Side chains at a minibinder's interface with a winged helix domain

The target was an ArnR1-like winged helix-turn-helix domain-containing protein from a Candidatus Bathyarchaeota archaeon, possibly just one domain of it: MRRGPKKGSKFCDLMETLKFLNMFRKKASNVYQLYHSSLHFDSKKIYRYLRYCLKAELLEIDHIEENKFLPAKYYRLTKKGQDLIALFNAANKKTLAPKQ

The starting binder had 93 residues: SEAEEKRAYREFARIILYLQAEDDLSDEELARFKEVGKSYSLRKLKRAVAEIEDVIETEEDDDLAERKMAEIAAKNIRRVLAEEGGGADEDDQ

The predicted pose of the binder on its target:
Amino acid sequence: MRRGPKKGSKFCDLMETLKFLNMFRKKASNVYQLYHSSLHFDSKKIYRYLRYCLKAELLEIDHIEENKFLPAKYYRLTKKGQDLIALFNAANKKTLAPKQ
Amino acid sequence: SEAEEKRAYREFARIILYLQAEDDLSDEELARFKEVGKSYSLRKLKRAVAEIEDVIETEEDDDLAERKMAEIAAKNIRRVLAEEGGGADEDDQ
């Protein structure tokens, strides 16, 4: 049995992952919006969960906005990500923090 | 308003660069960046953040991605400090 994450590994907690994914339930979001959301993740944490969710195919790029004042890339839940959220929300009757 | 968005995004970009580079820069460099970065070109700060976003999505190795993001941030902060004599708020022309 492992006592904790491997040395040097980037651990993502399951409950925090679900909380992070829930921010995308109603609309695609970019990093700026996530940073200013009720998620309360700092930027390093946002990037860690974003990388994890993209690599796990729970998120994908939704579109690239050409607005010069905001970050260009918006991310959305894949079907796999939607199914994961639905499974845990329904089974546990928990409401992760809604999008603000 | 457009002006409020520019200010908010500038602050966001400064925070990202600061946090990503904090282990690679001296306390003096970081303190100087906190002040100088308040008026630095929004366009250049956005470009630096965009480079970081590209690494997040394209680099397969987690350790290499972290190093590249930190290197990008430190490089851009040092550039800001080297250009501090300009004093320009931003170059949206």

The site on the target included a helical surface bearing Tyr32, Tyr35, Ser43 and Tyr47, with positive charges at Lys44, Arg48, Arg51 and Lys55. Target loops supplied Asp42, Phe69 and Leu70, and a strand supplied Lys73 and Tyr75. All structures here were predicted, and the outcomes were computed from them rather than measured. The starting binder, which served as the initial running best, could not be placed reliably on the target.

The first mutant carried Leu19→Glu on the binder; predicted affinity increased greatly relative to the start. From helix 1, the glutamate hydrogen-bonded to the side chain and backbone of target Ser43, which a leucine side chain cannot do. These bonds apparently outweighed the cost of bringing a negative charge near target Asp42. This mutant became the running best.

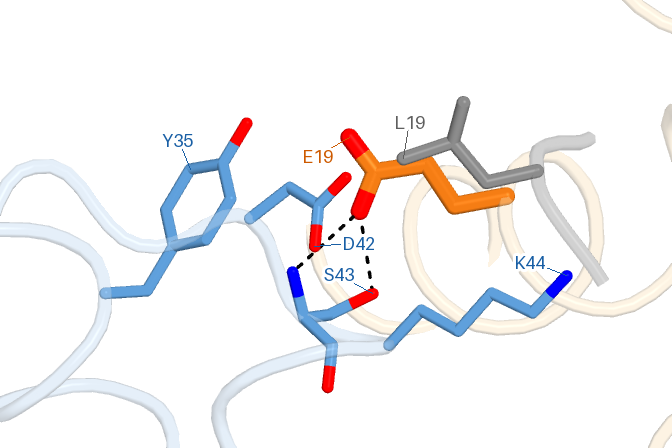
Leu19→Glu, with the old side chain gray, the new one orange, and target Tyr35, Asp42, Ser43 and Lys44 blue. These views use one predicted model apiece and draw its polar contacts as dashes; a bond that most other predictions lack is treated as absent in the text.

With Ile15→Lys/Ile16→Val/Leu42→Val added, binding was predicted to be far better. In binder helix 1, Lys15 still lay against target Tyr35, while Val16 kept target Tyr47 and also met Ser43. In helix 3, Val42 stayed on target Phe69. Binder Glu19 gained packing and a hydrogen bond with target Tyr35, and binder Phe12 reached target His36. Meanwhile, binder Glu5 lost its salt bridge to target Lys68, and binder Lys46 lost packing against that loop. The smaller valines may have let the helices settle more closely, but no mutation was tested alone. All three were carried forward into the new running best.

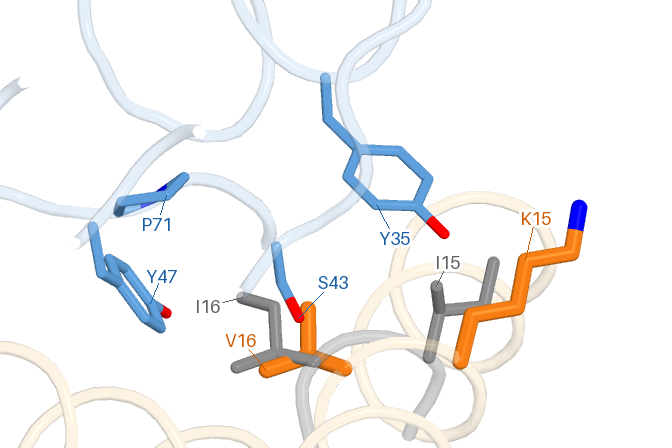
Ile16→Val and Ile15→Lys beside target Tyr35, Ser43, Tyr47 and Pro71.

The Glu57→Val mutant's computed affinity was roughly maintained. This helix 3 position traded a salt bridge with target Lys73 for a glancing contact with target Leu54. The bridge seemed dispensable, perhaps because binder Asp54 also paired with that lysine. The mutation was not kept.

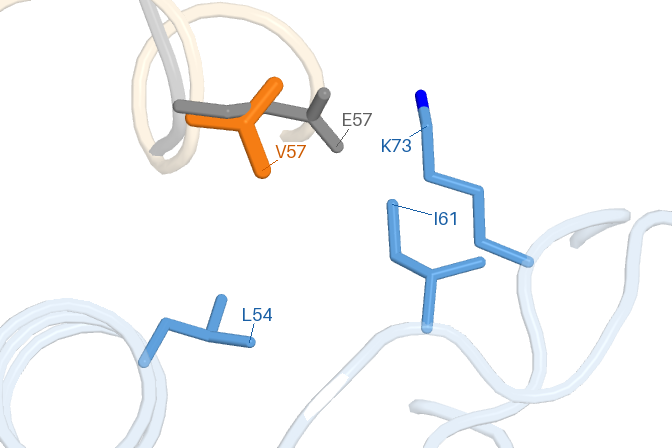
Glu57→Val near target Leu54, Ile61 and Lys73.

For Lys15→Tyr/Val16→Thr/Glu59→Arg, predicted binding deteriorated sharply. In the running best, binder Lys15 rested on target Tyr35, binder Val16 on target Ser43 and Tyr47, and the backbone of binder Glu59 bonded to target Arg51. The mutant gave no reliable complex, so its contacts could not show whether bulk, polarity or reversed charge was responsible.

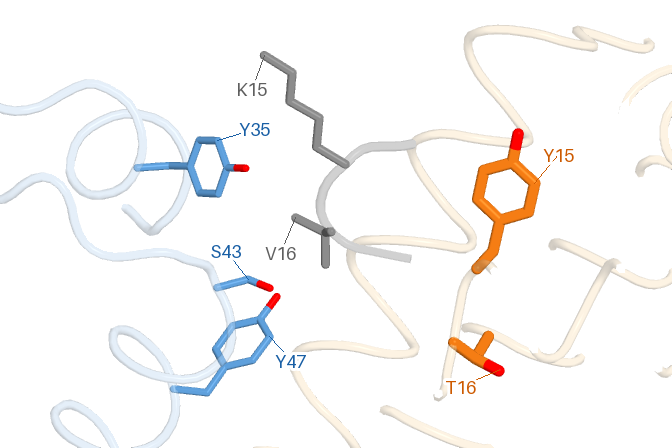
Val16→Thr and Lys15→Tyr overlaid on the earlier pose, with target Tyr35, Ser43 and Tyr47.

The Ile56→Phe mutant was one to drop, as it was predicted to bind worse. In helix 3, isoleucine nestled against target Tyr47, Leu50 and Arg51, and phenylalanine kept these partners and added Leu54. Farther away, however, binder Glu5 and Tyr9 left target Phe69 and Tyr32, respectively, and binder Glu19 lost its backbone hydrogen bond to target Lys44. The larger ring may have gained local contact at the expense of helix 1's fit.

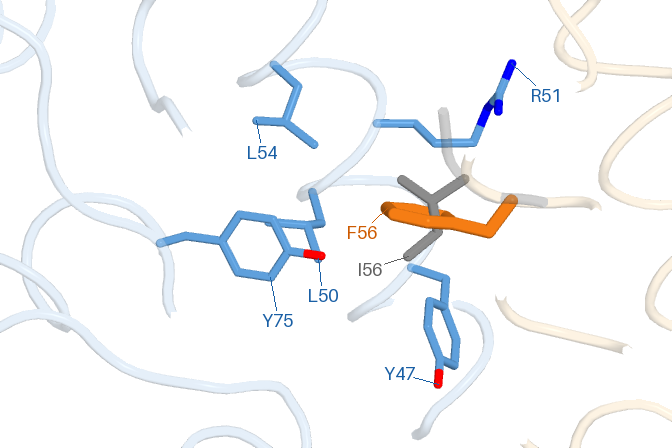
Ile56→Phe among target Tyr47, Leu50, Arg51, Leu54 and Tyr75.

The next mutant carried Asp61→Tyr; modelled affinity fell far below that of the running best. The aspartate, in a binder loop, had only grazed target Arg51, yet the mutant could not be placed with confidence. So slight a contact did not explain the loss, although aspartate may have helped shape the loop.

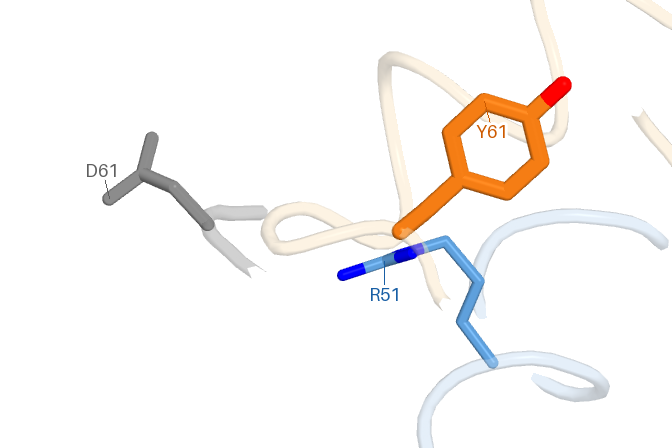
Asp61→Tyr superimposed on the earlier pose beside target Arg51.

When Glu5→Tyr/Glu19→Tyr/Asp62→Trp was made, binding was expected to be much poorer. Binder Glu5 had touched target Phe69, binder Glu19 had bonded to target Tyr35 and Ser43, and Asp62 in binder helix 4 had paired with target Arg51 and Lys55. No dependable complex emerged. Bulky aromatics plausibly could not replace the carboxylates' polar interactions, though their separate effects remained unknown.

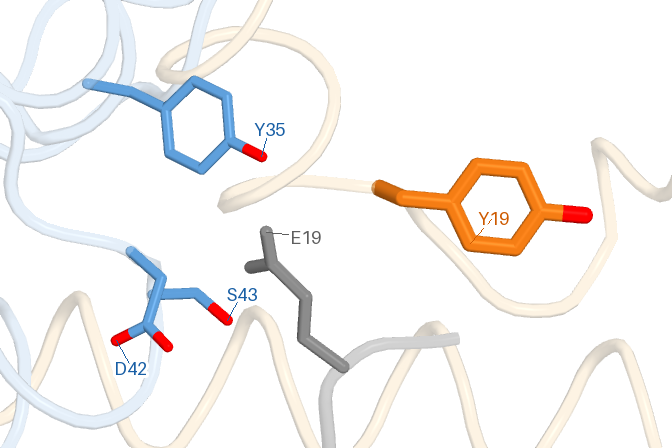
Glu19→Tyr laid over the earlier pose, with target Tyr35, Asp42 and Ser43.

The Lys6→Met/Glu19→Leu/Ile52→Val mutant's predicted affinity decreased greatly. Binder Met6 still met target Phe69, but Val52 in helix 3 scarcely reached target Tyr47, where isoleucine had packed. Binder Leu19 retained only the backbone bond to target Lys44. The binder shifted, and its Val16 and Gln20 lost hold of target Ser43. Despite the accompanying mutations, this agreed with the first mutant in suggesting that position 19 needed glutamate's hydrogen bonds.

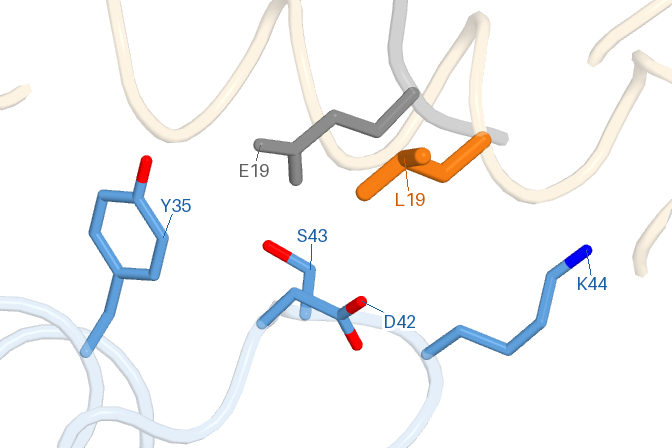
Glu19→Leu facing target Tyr35, Asp42, Ser43 and Lys44.

For Glu5→Met/Ile52→Met/Asp62→Trp, modelled binding deteriorated severely, leaving no trustworthy placement. The original residues had supplied packing on target Phe69 and Tyr47 and salt bridges to target Arg51 and Lys55. Both mutants containing binder Trp62 fared badly, which cast suspicion on losing that negative charge without isolating it.

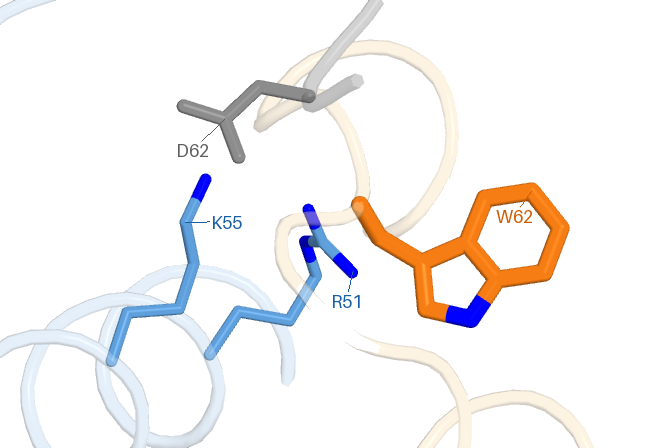
Asp62→Trp overlaid on the earlier pose near target Arg51 and Lys55.

The Met69→Phe mutant brought no clear gain or loss in predicted binding. From binder helix 4, the ring kept methionine's contact with target Tyr47 and added Arg51. Binder Glu57 gained packing on target Lys73, while binder Glu53 lost its hydrogen bond to target Tyr75. These changes may have cancelled out, and the running best kept its methionine.

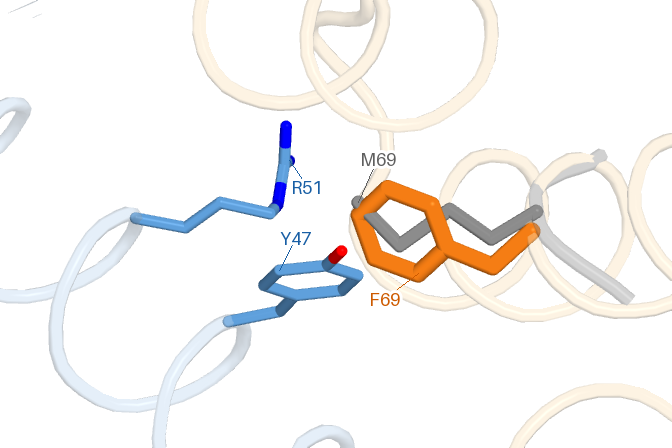
Binder Met69→Phe next to target Tyr47 and Arg51.

Another mutant carried Glu59→Phe; computed affinity decreased steeply relative to the running best, and the binder's position became uncertain. This loop residue had bonded to target Arg51 through its backbone, which phenylalanine could also do, so that contact alone offered no explanation. An acidic loop may have suited this basic patch, a reading consistent with the earlier mutant containing binder Arg59.

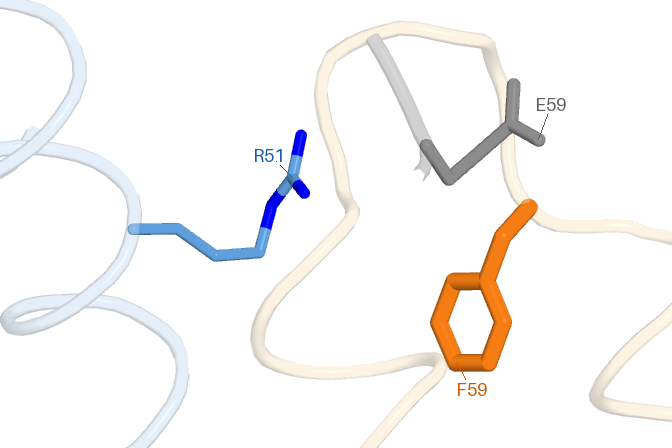
Glu59→Phe superimposed on the earlier pose, with target Arg51.

With Tyr9→Leu/Lys15→Glu/Gln20→Phe in helix 1, binding was predicted to be far poorer. Binder Leu9 kept target Phe69 but lost tyrosine's reach to Tyr32 and Leu70. Binder Phe20 lay against target Lys44 and Tyr47, giving up glutamine's hydrogen bond to Ser43. Binder Glu15 still touched target Tyr35, but binder Glu19 no longer did. Repulsion between these glutamates, about a helical turn apart, was one possible contributor.

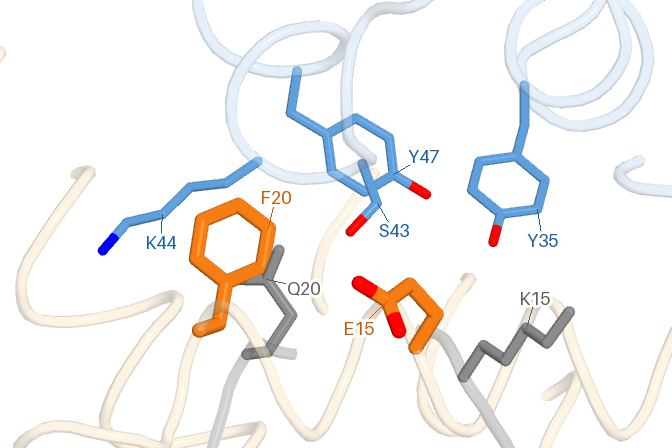
Gln20→Phe and Lys15→Glu with target Tyr35, Ser43, Lys44 and Tyr47.

The Lys6→Leu/Glu19→Asn/Asp23→Trp mutant's modelled affinity decreased by a wide margin. Binder Leu6 stayed on target Phe69, but binder Asn19 merely leaned on target Lys44, without glutamate's hydrogen bonds. Trp23, also in helix 1, exchanged a salt bridge with that lysine for contact with target Gly4 and Pro5. Binder Lys15 and Gln20 lost their partners too. Asparagine, shorter and neutral, may have been a poor substitute, though the tryptophan could equally have mattered.

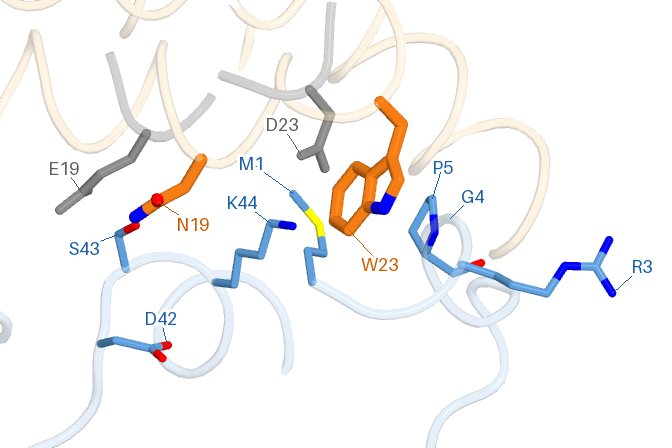
Glu19→Asn and Asp23→Trp with target residues including Gly4, Pro5, Ser43 and Lys44.

For Asp54→Leu, predicted binding deteriorated. The aspartate in helix 3 had formed a salt bridge with target Lys73, whereas leucine found no lasting partner. Comparison with Glu57→Val suggested that binder Asp54 was the more valuable of the acids facing that lysine.

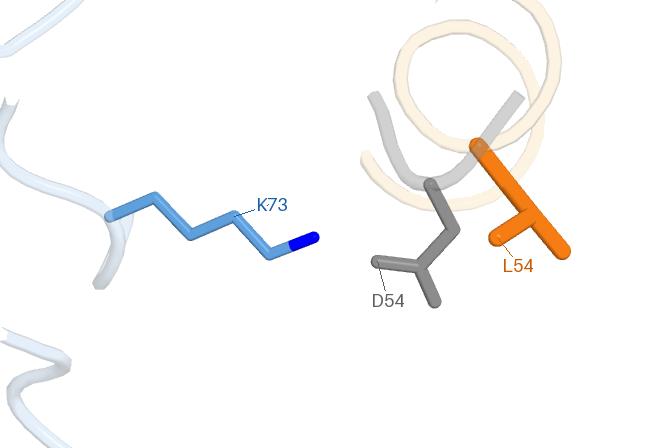
Asp54→Leu opposite target Lys73.

The Glu2→Ile/Asp63→Tyr/Glu66→Asp mutant was dropped, with far worse binding expected and no convincing complex. Binder Glu2 and Glu66 had formed salt bridges with target Lys68 and Arg48, respectively, while binder Asp63 had no consistent contact. Removing the charge in helix 1 or shortening its counterpart's reach in helix 4 may have hurt, but the tyrosine could not be excluded.

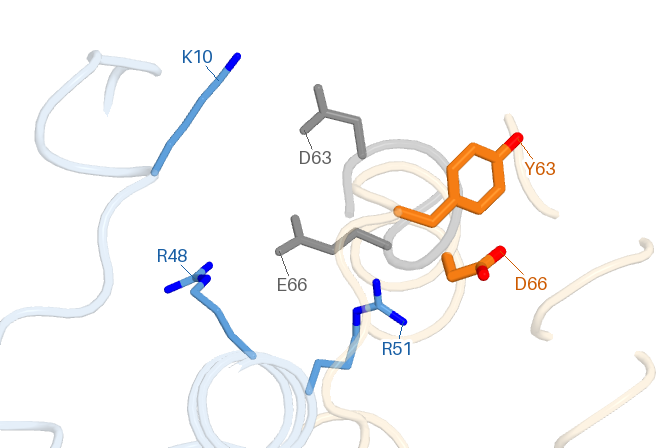
Asp63→Tyr and Glu66→Asp laid over the earlier pose, with target Lys10, Arg48 and Arg51.

With Tyr9→Met/Lys46→Asp/Ile56→Gln on the binder, predicted affinity decreased greatly relative to the running best. Binder Met9 kept only target Phe69, as leucine had. Asp46 in helix 3 touched target Leu70 but lacked lysine's hydrogen bonds to the backbone of target Asn67 and Leu70, as a carboxylate cannot donate them. Binder Gln56 gained a bond to the backbone of target Tyr47 but lost Leu50. Any of these losses could have contributed.

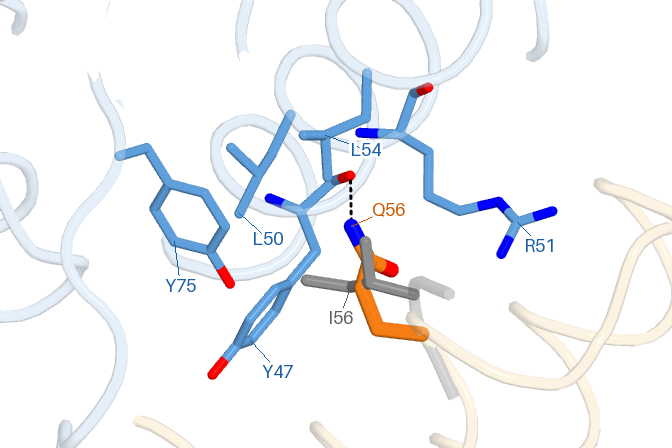
Ile56→Gln among target Tyr47, Leu50, Arg51, Leu54 and Tyr75.

The best design overall, predicted to bind far better than the start and with a confidently modelled interface, carried Ile15→Lys/Ile16→Val/Leu19→Glu/Leu42→Val: SEAEEKRAYREFARKVLYEQAEDDLSDEELARFKEVGKSYSVRKLKRAVAEIEDVIETEEDDDLAERKMAEIAAKNIRRVLAEEGGGADEDDQ

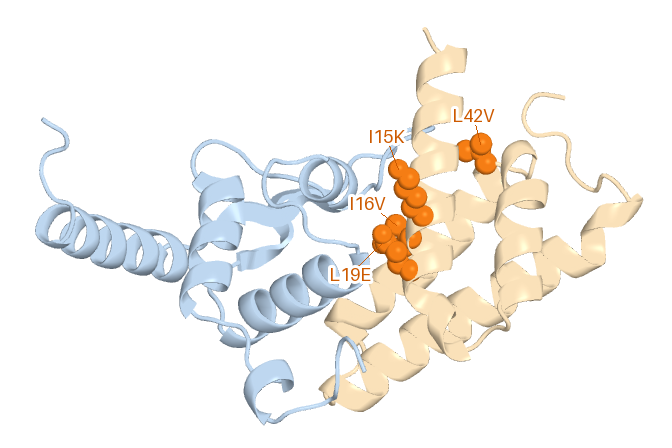
The final complex, with the target pale blue, the binder pale orange, and side chains differing from the start as orange spheres.

The predictions most clearly favored glutamate at binder position 19, hydrogen-bonding to target Ser43 and Tyr35, and they favored binder Lys15, Val16 and Val42 as a set. The preferred interface also used aromatic Tyr9 and Phe12 on the binder to cover target Tyr32 and the nearby loop, binder Gln20 and Lys46 for hydrogen bonds, and aliphatic binder Ile56 against target Tyr47, Leu50 and Arg51. Of that group, only position 56 was varied alone, and Phe12 was never varied.

Around this core, the predictions favored acids facing the target's lysines and arginines, with direct evidence at binder positions 54, 59 and 61 and evidence only from combined mutations at 2, 23, 62 and 66. Binder positions 57 and 69 tolerated the replacements tried. The changes to avoid, on these predictions, were replacing binder Glu19, putting a hydrophobic residue at 54, and introducing aromatic rings at 56, 59 or 61.